Nanobody substitutions against a DUF3846 domain-containing protein

The target was a DUF3846 domain-containing protein from Eubacteriales, and the sequence used may represent a single domain of it. Its binding site combined a largely hydrophobic helical stretch near the C terminus with a neighbouring surface of strands, loops and helix that carried several acidic side chains.

Target sequence: MKKETTIKVLMVEPGEHPKEVTLDNNLDALQKAVSIGCEDQGLIEIIGLEDGICLLCNEEGKLLQLEGNRRVGDDIITGVFYILGEDGDGELTSLPQEAMDRYKERFGEPKRYTQSEIDKAMVMRFFYG

Starting nanobody sequence: QVQLVESGGGLVQAGGSLRLSCAASGSTLRLVGMGWYRQAPGKQRDFLAVILVSGYTDYADSVKGRFTISRDNAKNTAYLQMNSLKVEDTAVYYCAAKGDPRGDGLYWGQGTQVTVSS

Co-folded model of the target and the binder:
């Protein structure tokens, strides 16, 4: 049983401004949350961003060729993603408000990505690096 | 767990052609891309070519126009058609593949020797 049964997180959709949402904090709900617009419920991927903060996205976003969303580091994340907290035991938590405000600003300006841009970024990050 | 097995290497005269194959197998095959690299003795492993699930391809300048990467999705197999081979193409050729779970690593094959004689 997780410490928080619901969590307040930042939702970032392709082409949309970020927004605060509440998710049920269980695997099925998280899998549904990353599968918006998909025919099948996908698997989750969790990417560490900084101490106590991570990114939740569809593990198969590249395989499914989901829409390009935002650049994060050297990669372009595809499909919807969420910014949320993580404790020292790896449990997902609500995003602290100061981080909520920081990431809203960071991801506030949507961009469009061509499939070519996504593919080039993936080649550079995974095959050249 | 993914396993990659290269084949098609061997001895060929300069100006000749070879076709390498890389068959991927495993219990869960979620490959977003496959690529080819090569390594001559005492040198670093060099990138040659990549093909992504989208069909996107890229090539190192040194082989562009002479090498063609392709993929048979039904067989989970990548191919490297090598034409106009030169003595400097002599190396061990490695297949690599990228899964779609987290992490930066590639799966690697054992390599196949290509030797180009003058």
């Amino acid at each position: 049983m997780k410490k928080e049964t619901t969590i307040k997180v930042l939702m970032v959709e392709p082409g949309e401004h970020p927004k605060e949402v509440t998710l049920d904090n269980n695997l099925d709900a998280l899998q549904k949350a990353v599968s918006i617009g998909c025919e099948d419920q996908g698997l989750i991927e969790i990417i560490g961003l900084e101490d106590g903060i991570c990114l939740l996205c569809n593990e198969e976003g590249k395989l499914l060729q989901l829409e390009g969303n935002r650049r994060v580091g050297d990669d372009i994340i595809t499909g919807v993603f969420y910014i949320l907290g993580e404790d020292g035991d790896g449990e997902l938590t609500s995003l602290p408000q100061e981080a909520m405000d920081r990431y809203k600003e960071r991801f506030g300006e949507p961009k469009r990505y061509t499939q070519s841009e996504i593919d080039k970024a993936m080649v550079m990050r995974f095959f050249y690096g | 767990q993914v396993q990659l097995v290269e084949s098609g290497g061997g001895l060929v005269q300069a100006g000749g052609s070879l076709r390498l194959s890389c068959a991927a197998s495993g219990s869960t095959l979620r490959l977003v891309g496959m690529g080819w690299y090569r390594q001559a003795p005492g040198k670093q492993r060099d990138f040659l070519a990549v093909i992504l699930v989208s069909g996107y391809t890229d090539y190192a300048d040194s082989v562009k126009g002479r090498f063609t990467i392709s993929r048979d999705n039904a067989k989970n197999t990548a191919y490297l058609q090598m034409n106009s081979l030169k003595v400097e193409d002599t190396a061990v050729y490695y297949c690599a593949a990228k899964g779609d779970p987290r992490g930066d690593g590639l799966y690697w094959g054992q390599g196949t020797q290509v030797t180009v004689s003058s």

All structures and binding effects described here were computed, and none was measured. Residues are numbered sequentially along each chain, not by an antibody scheme.

In the starting model, the binder's CDR2 and nearby framework lay against the target's helical stretch from Asp119 to Tyr128. CDR1 met the target around Glu60 and Leu63, while CDR3 reached from target Phe127 across to Glu45. Each design was made by substituting residues in the best binder so far, called the incumbent.

The first design changed leucine 52 to arginine in CDR2 and aspartate 100 to serine in CDR3. Leu52 had rested against target Asp119, Met122, Val123 and Phe127, while Asp100 had touched target Glu60 and Leu63, hydrogen bonding to the latter's backbone. The modelled interaction became much weaker, and the starting binder remained the incumbent. No reliable pose emerged. A charge placed against a mostly hydrophobic surface was a plausible cause, although the serine may also have contributed.

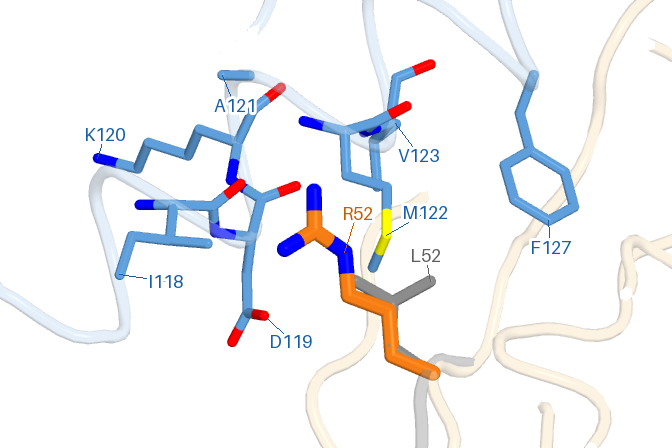
Leucine 52 to arginine is overlaid on the earlier pose near target Asp119, Met122, Val123 and Phe127, with the old side chain gray, the new one orange and target residues blue. Here and below, any dashes link polar atoms that lie close in one sampled model; the text follows the consensus of the predictions, so the two can differ.

Next came glycine 103 to isoleucine in CDR3, where the glycine had only grazed target Phe126. This weakened the modelled interaction and was dropped. Ile103 found no lasting partner, though binder Pro101 gained contact with target Phe126. The contacts did not explain the loss, but a bulky hydrophobic side chain may have suited this part of the loop poorly.

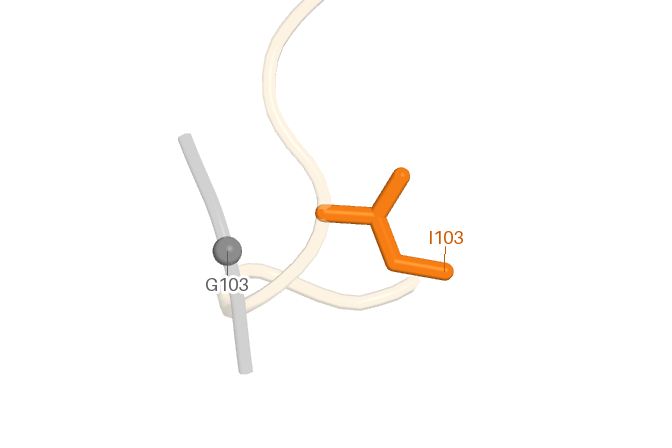
Glycine 103 to isoleucine is shown, with no target residue near enough to draw.

Aspartate 58 to serine in CDR2 was paired with aspartate 104 to glutamine in CDR3. Asp58 had hydrogen bonded to target Tyr128, whereas Asp104 had no consistent contact. The modelled interaction was essentially unchanged, so the incumbent stayed. Ser58 only brushed target Val123 and Tyr128, and Gln104 remained unengaged. Elsewhere, binder Asp100 picked up target Glu59, and binder Arg102 picked up target Ile47. Either the lost hydrogen bond was worth little or these gains offset it.

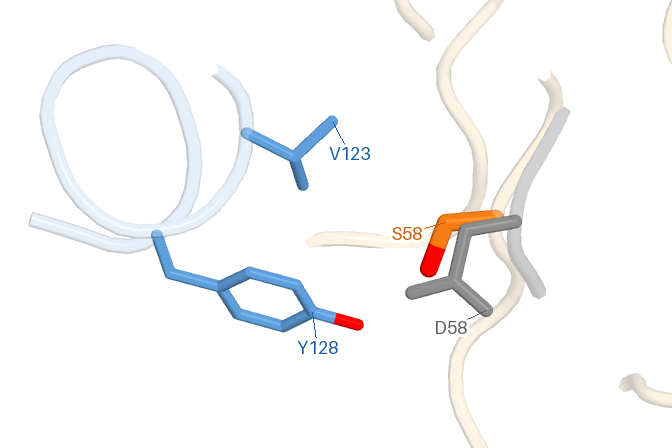
Aspartate 58 to serine is shown beside target Val123 and Tyr128.

The following design changed only aspartate 58 to glutamate, lengthening the side chain that bonded to target Tyr128. Predicted strength stayed about level, and the substitution was not kept. Glu58 preserved the hydrogen bond, and binder Arg102 gained contact with target Asp75. Together with the serine result, this suggested a tolerant position.

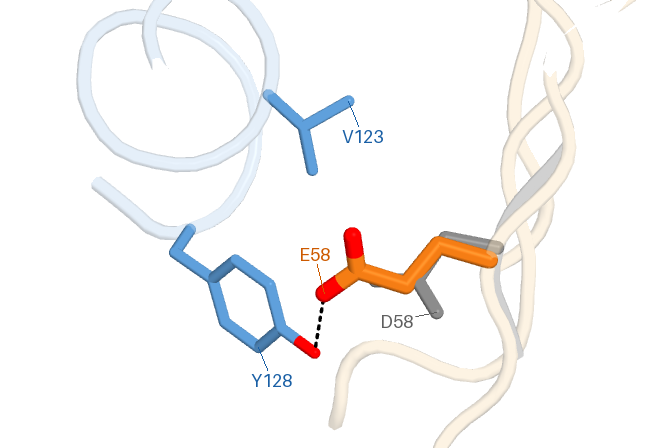
Aspartate 58 to glutamate is shown beside target Val123 and Tyr128.

Glycine 33 to leucine in CDR1 came with lysine 98 to glutamate in CDR3. Gly33 had lightly touched target Phe127, and Lys98 had lain against target Phe126 and Phe127. The pair made the modelled interaction far weaker and was discarded. The binder could not be placed with confidence. Leucine may have crowded the target's Phe127, or glutamate may have been a poor replacement for lysine, whose long chain and positive charge suit aromatic rings.

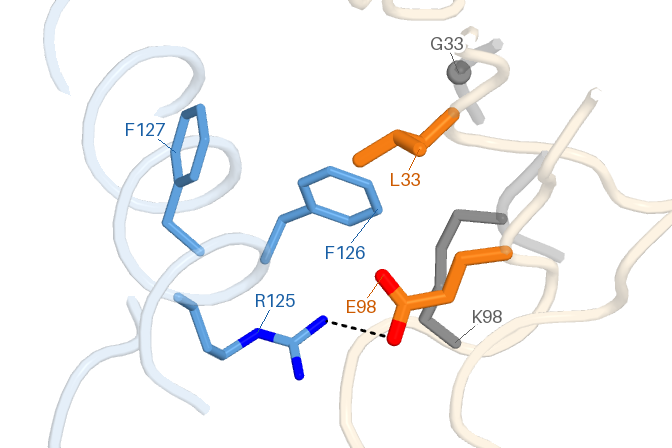
Lysine 98 to glutamate and glycine 33 to leucine appear with target Arg125, Phe126 and Phe127.

Another design combined valine 53 to phenylalanine in CDR2 with proline 101 to serine in CDR3. Val53 had skimmed target Lys62, Leu63 and Gln65, and Pro101 had leaned on target Glu59. The modelled interaction grew stronger, making this the incumbent. Phe53 settled against target Leu63, Ser101 made only glancing contact with target Glu45 and Glu59, and binder Arg102 gained target Ile47. The larger ring may have improved hydrophobic packing, and removing proline may have let CDR3 adjust, but neither substitution was tested alone.

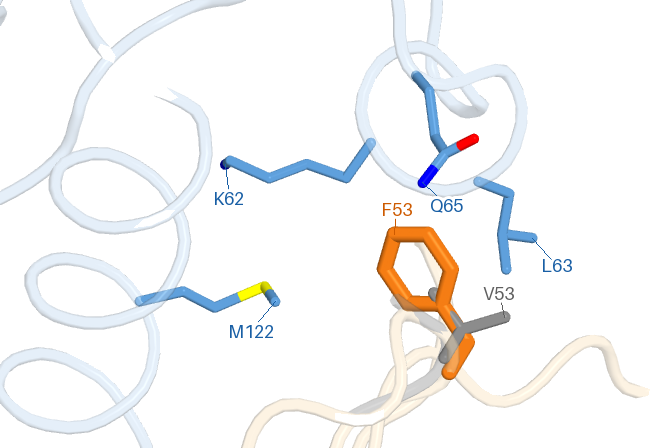
Valine 53 to phenylalanine is shown with target Lys62, Leu63, Gln65 and Met122.

On that background, glycine 35 to tyrosine in CDR1 was tried with leucine 52 to lysine. Gly35 had just reached target Phe127, and Leu52 had covered target Asp119, Met122 and Val123. A much weaker modelled interaction resulted, and the incumbent stood. There was no dependable pose to inspect. A charge at binder position 52 was again suspect, though tyrosine could equally have taken space that the target's Phe127 needed.

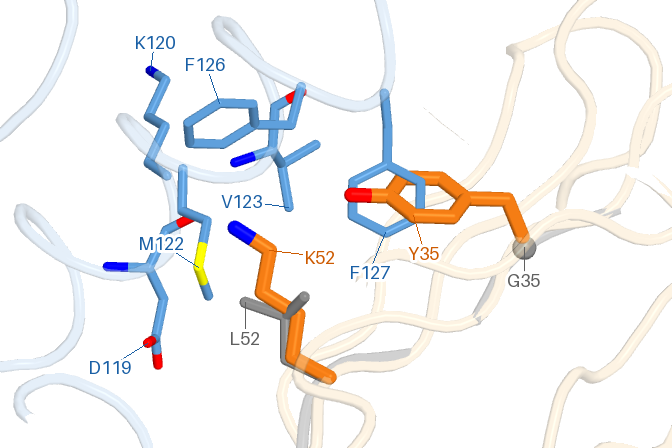
Leucine 52 to lysine and glycine 35 to tyrosine are overlaid on the earlier pose near target Asp119, Met122, Val123 and Phe127.

Arginine 102 to tyrosine and glycine 103 to asparagine then altered adjacent CDR3 positions. Arg102 had touched target Glu45, Ile47, Ile77 and Phe126, with a backbone hydrogen bond to Glu45. It had also formed a salt bridge with target Asp75, but sat near the like charge of target Lys62. Gly103 had scarcely met Glu45. The modelled interaction became much stronger, and both substitutions were carried forward.

Tyr102 nestled among target Glu45, Ile47, Cys57, Lys62, Asp75 and Ile77. It made backbone hydrogen bonds to target Glu45 and Arg125 and also bonded to the backbone of target Thr78. Asn103 bonded to Glu45 through both backbone and side chain, and to the backbone of target Ile46. Binder Ser101 gained a hydrogen bond to Glu45, while binder Tyr37 and Leu106 gained packing against target Phe127 and Phe126, respectively. Relief of charge repulsion, aromatic packing and new hydrogen bonds probably outweighed the lost salt bridge, though each substitution's share was unknown.

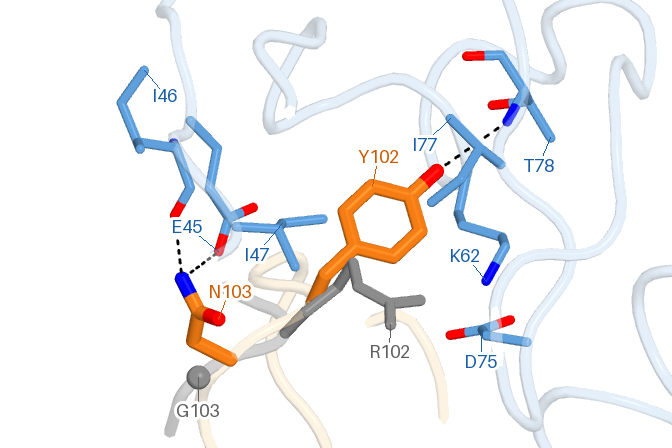
Arginine 102 to tyrosine and glycine 103 to asparagine appear among target Glu45, Ile46, Ile47, Lys62, Asp75, Ile77 and Thr78.

Serine 54 to leucine in CDR2 was combined with tyrosine 102 to glutamate. Ser54 had hydrogen bonded to target Asp119, and Tyr102 had occupied the site around target Ile47 and Ile77. The modelled interaction weakened, and neither was retained. Leu54 traded the hydrogen bond for contact with target Gln65 and Gln115. Glu102 kept only the backbone bond to target Glu45 and the packing against Ile47, and it lay near the negative charge of target Asp75. The packing recently gained by binder Tyr37 and Leu106 also disappeared. Replacing the ring with a repelled acid seemed a likely cost, possibly compounded by the change at position 54.

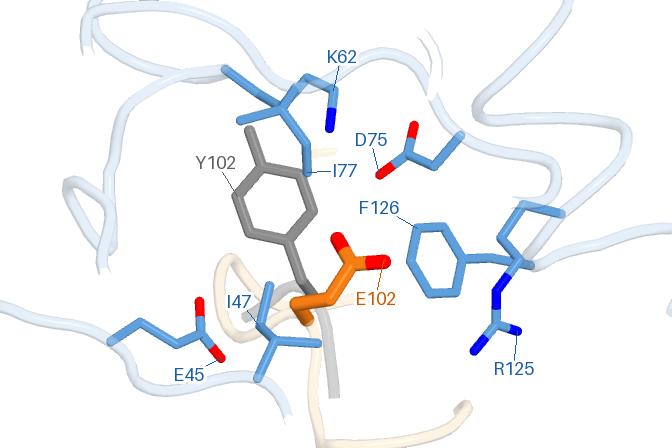
Tyrosine 102 to glutamate is shown with target Glu45, Ile47, Lys62, Asp75 and Ile77.

The next design changed valine 32 to leucine in CDR1 and leucine 52 to tyrosine. Val32 had contacted target Leu63 and Met122, and Leu52 had contacted target Asp119, Met122 and Val123. The modelled interaction was far weaker, leaving the incumbent in place. Leu32 touched target Lys62 and Leu63 but no longer Met122, while Tyr52 kept the same partners as leucine. These modest shifts did not account for so large a loss, though either bigger side chain may have strained a close fit.

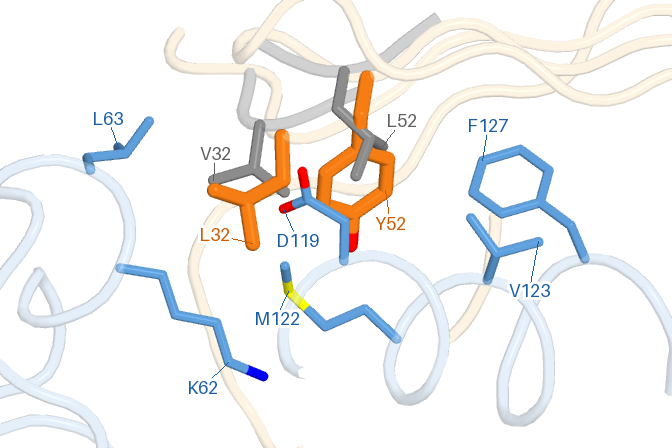
Leucine 52 to tyrosine and valine 32 to leucine appear with target Lys62, Leu63, Asp119, Met122 and Val123.

Asparagine 103 to serine shortened a residue that had hydrogen bonded to target Glu45 and the backbone of target Ile46. The modelled interaction held about steady, and asparagine stayed. Ser103 kept the bonds to Glu45 but lost the one to Ile46. Binder Tyr102 gained a hydrogen bond to target Thr78, and binder Asp100 lost contact with target Leu63. A small polar residue able to engage Glu45 appeared sufficient.

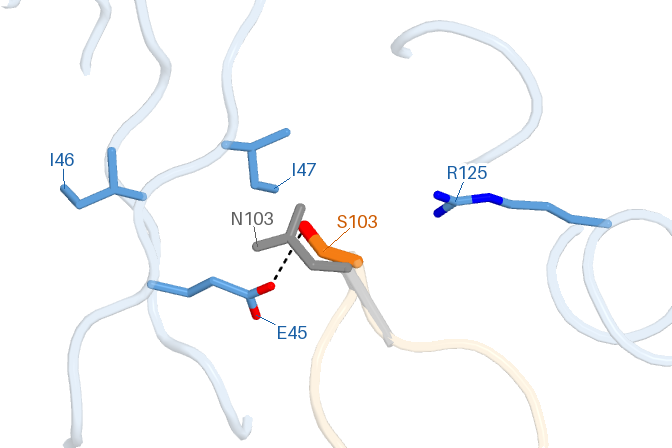
Asparagine 103 to serine is shown with target Glu45, Ile46, Ile47 and Arg125.

Valine 50 to arginine replaced a CDR2 residue that had sat against target Val123 and Phe127. This substitution greatly weakened the modelled interaction and was rejected. Arg50 touched the same residues, but binder Tyr37 lost its packing against Phe127, and binder Phe47 and Asp58 lost their contacts with target Tyr128. The long, charged side chain probably disturbed the seating of the target's helix against the framework.

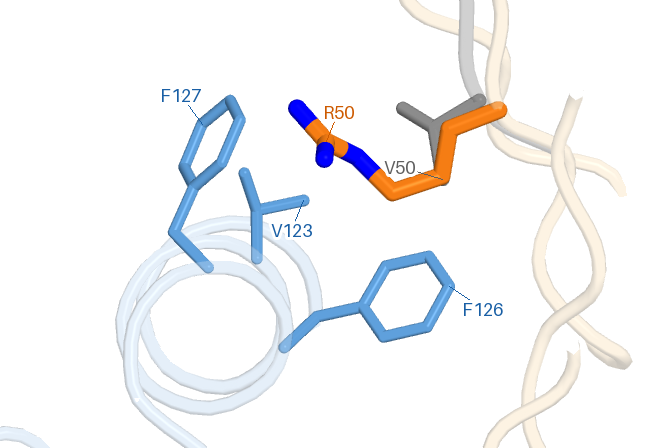
Valine 50 to arginine is shown with target Val123, Phe126 and Phe127.

Aspartate 100 to proline followed in CDR3. In the incumbent, Asp100 had touched target Glu60 and Leu63, with its negative charge near target Glu59 and Glu60. The modelled interaction strengthened, and this design became the incumbent. Pro100 packed only against Glu60. The gain plausibly came from removing repulsion, perhaps helped by proline stiffening the loop.

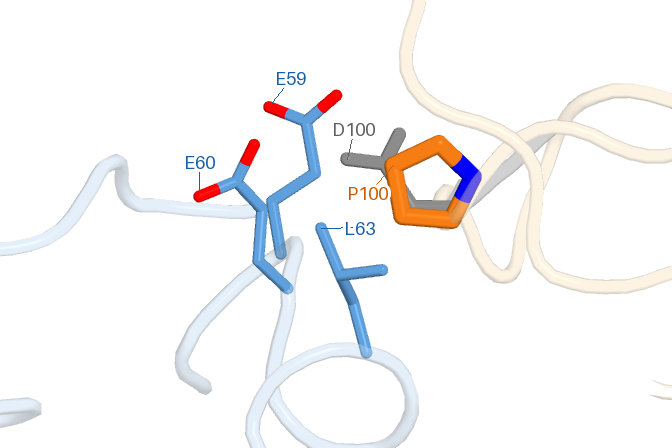
Aspartate 100 to proline is shown with target Glu59, Glu60 and Leu63.

Leucine 106 to tryptophan enlarged a CDR3 residue that had rested on target Phe126 and Phe127. The outcome was a much weaker modelled interaction, so leucine remained. Trp106 still touched both rings, and binder Phe47 gained contact with Phe127. However, binder Tyr37 lost its packing there, and binder Tyr102 lost target Lys62 and its bond to the backbone of target Thr78. The extra bulk seemed to displace contacts well beyond its own position.

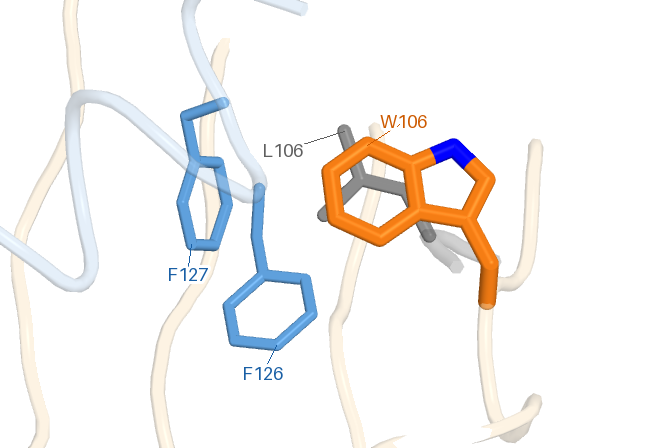
Leucine 106 to tryptophan is shown beside target Phe126 and Phe127.

Glycine 35 to isoleucine was paired with serine 54 to asparagine. Gly35 had made faint contact with target Phe127, and Ser54 had bonded to target Asp119. The modelled interaction came out weaker, and the pair was set aside. Ile35 pressed against Phe127 and Asn54 kept the hydrogen bond, but binder Tyr37 lost its packing against Phe127 and binder Asp58 lost its bond to target Tyr128. As in the earlier tyrosine design, a side chain at position 35 may have filled needed space, although asparagine could not be cleared of blame.

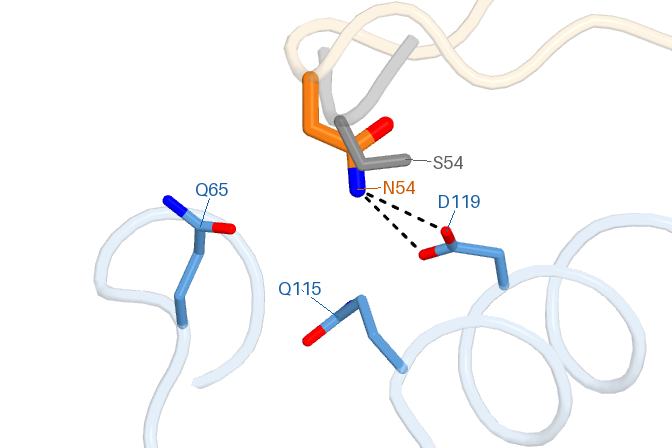
Serine 54 to asparagine is shown with target Gln65, Gln115 and Asp119.

Leucine 52 to phenylalanine was tried with asparagine 103 to threonine. Leu52 had lain on target Asp119, Met122 and Val123, and Asn103 had bonded to target Glu45 and Ile46. The modelled interaction weakened, and the incumbent was kept. Phe52 added contact with target Phe127, while Thr103 held Glu45 but exchanged the Ile46 bond for packing against target Ile47. Binder Pro100 gained target Leu63, and binder Tyr102 gained a bond to target Thr78. The contacts offered no clear explanation, though the result fitted a preference for leucine at position 52.

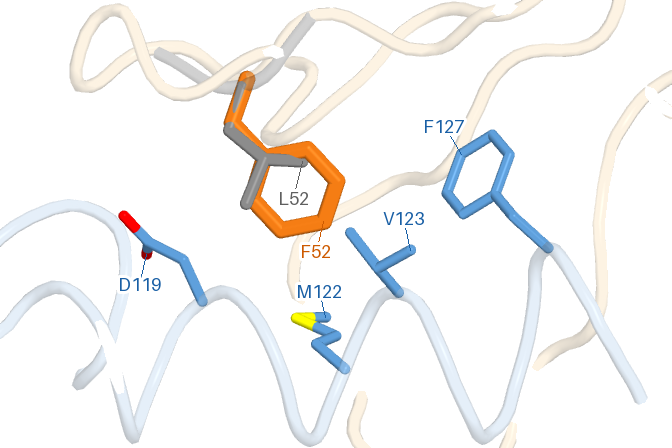
Leucine 52 to phenylalanine is shown with target Asp119, Met122, Val123 and Phe127.

The best design overall carried valine 53 to phenylalanine, aspartate 100 to proline, proline 101 to serine, arginine 102 to tyrosine and glycine 103 to asparagine. Its modelled interaction was much stronger than that of the starting binder, and its interface was predicted with confidence.

Final nanobody sequence: QVQLVESGGGLVQAGGSLRLSCAASGSTLRLVGMGWYRQAPGKQRDFLAVILFSGYTDYADSVKGRFTISRDNAKNTAYLQMNSLKVEDTAVYYCAAKGPSYNDGLYWGQGTQVTVSS

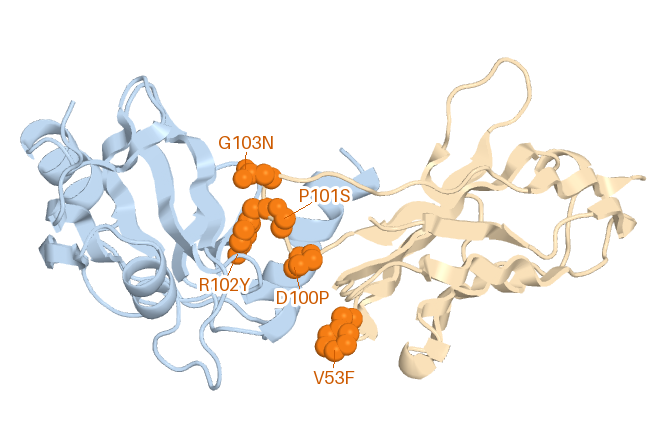
The final complex is shown with the target pale blue, the binder pale orange and the side chains that differ from the start as orange spheres.

Against the target's C-terminal helix, the predictions favored moderately sized hydrophobic side chains at binder Val32, Val50, Leu52 and Leu106. Binder Tyr37, Phe47, Tyr56 and Lys98 completed that surface, Ser54 bonded to target Asp119, and position 58 tolerated change. Extra bulk or charge was best avoided on this face. Arginine at 50 and tryptophan at 106 showed this directly, whereas the case for keeping Val32, Gly33, Gly35, Leu52 and Lys98 rested on paired substitutions.

Against the target's strands and acidic loop, the predictions favored an uncharged stretch of CDR3: proline at 100, serine at 101, tyrosine at 102 to pack against target Ile47 and Ile77, and asparagine or serine at 103 to hydrogen bond with target Glu45. Binder Arg30 supplied a salt bridge to target Glu60, and Phe53 arrived as part of a favorable pair. The predictions argued against isoleucine at 103 and against placing acidic side chains beside target Glu59, Glu60 or, less certainly, Asp75.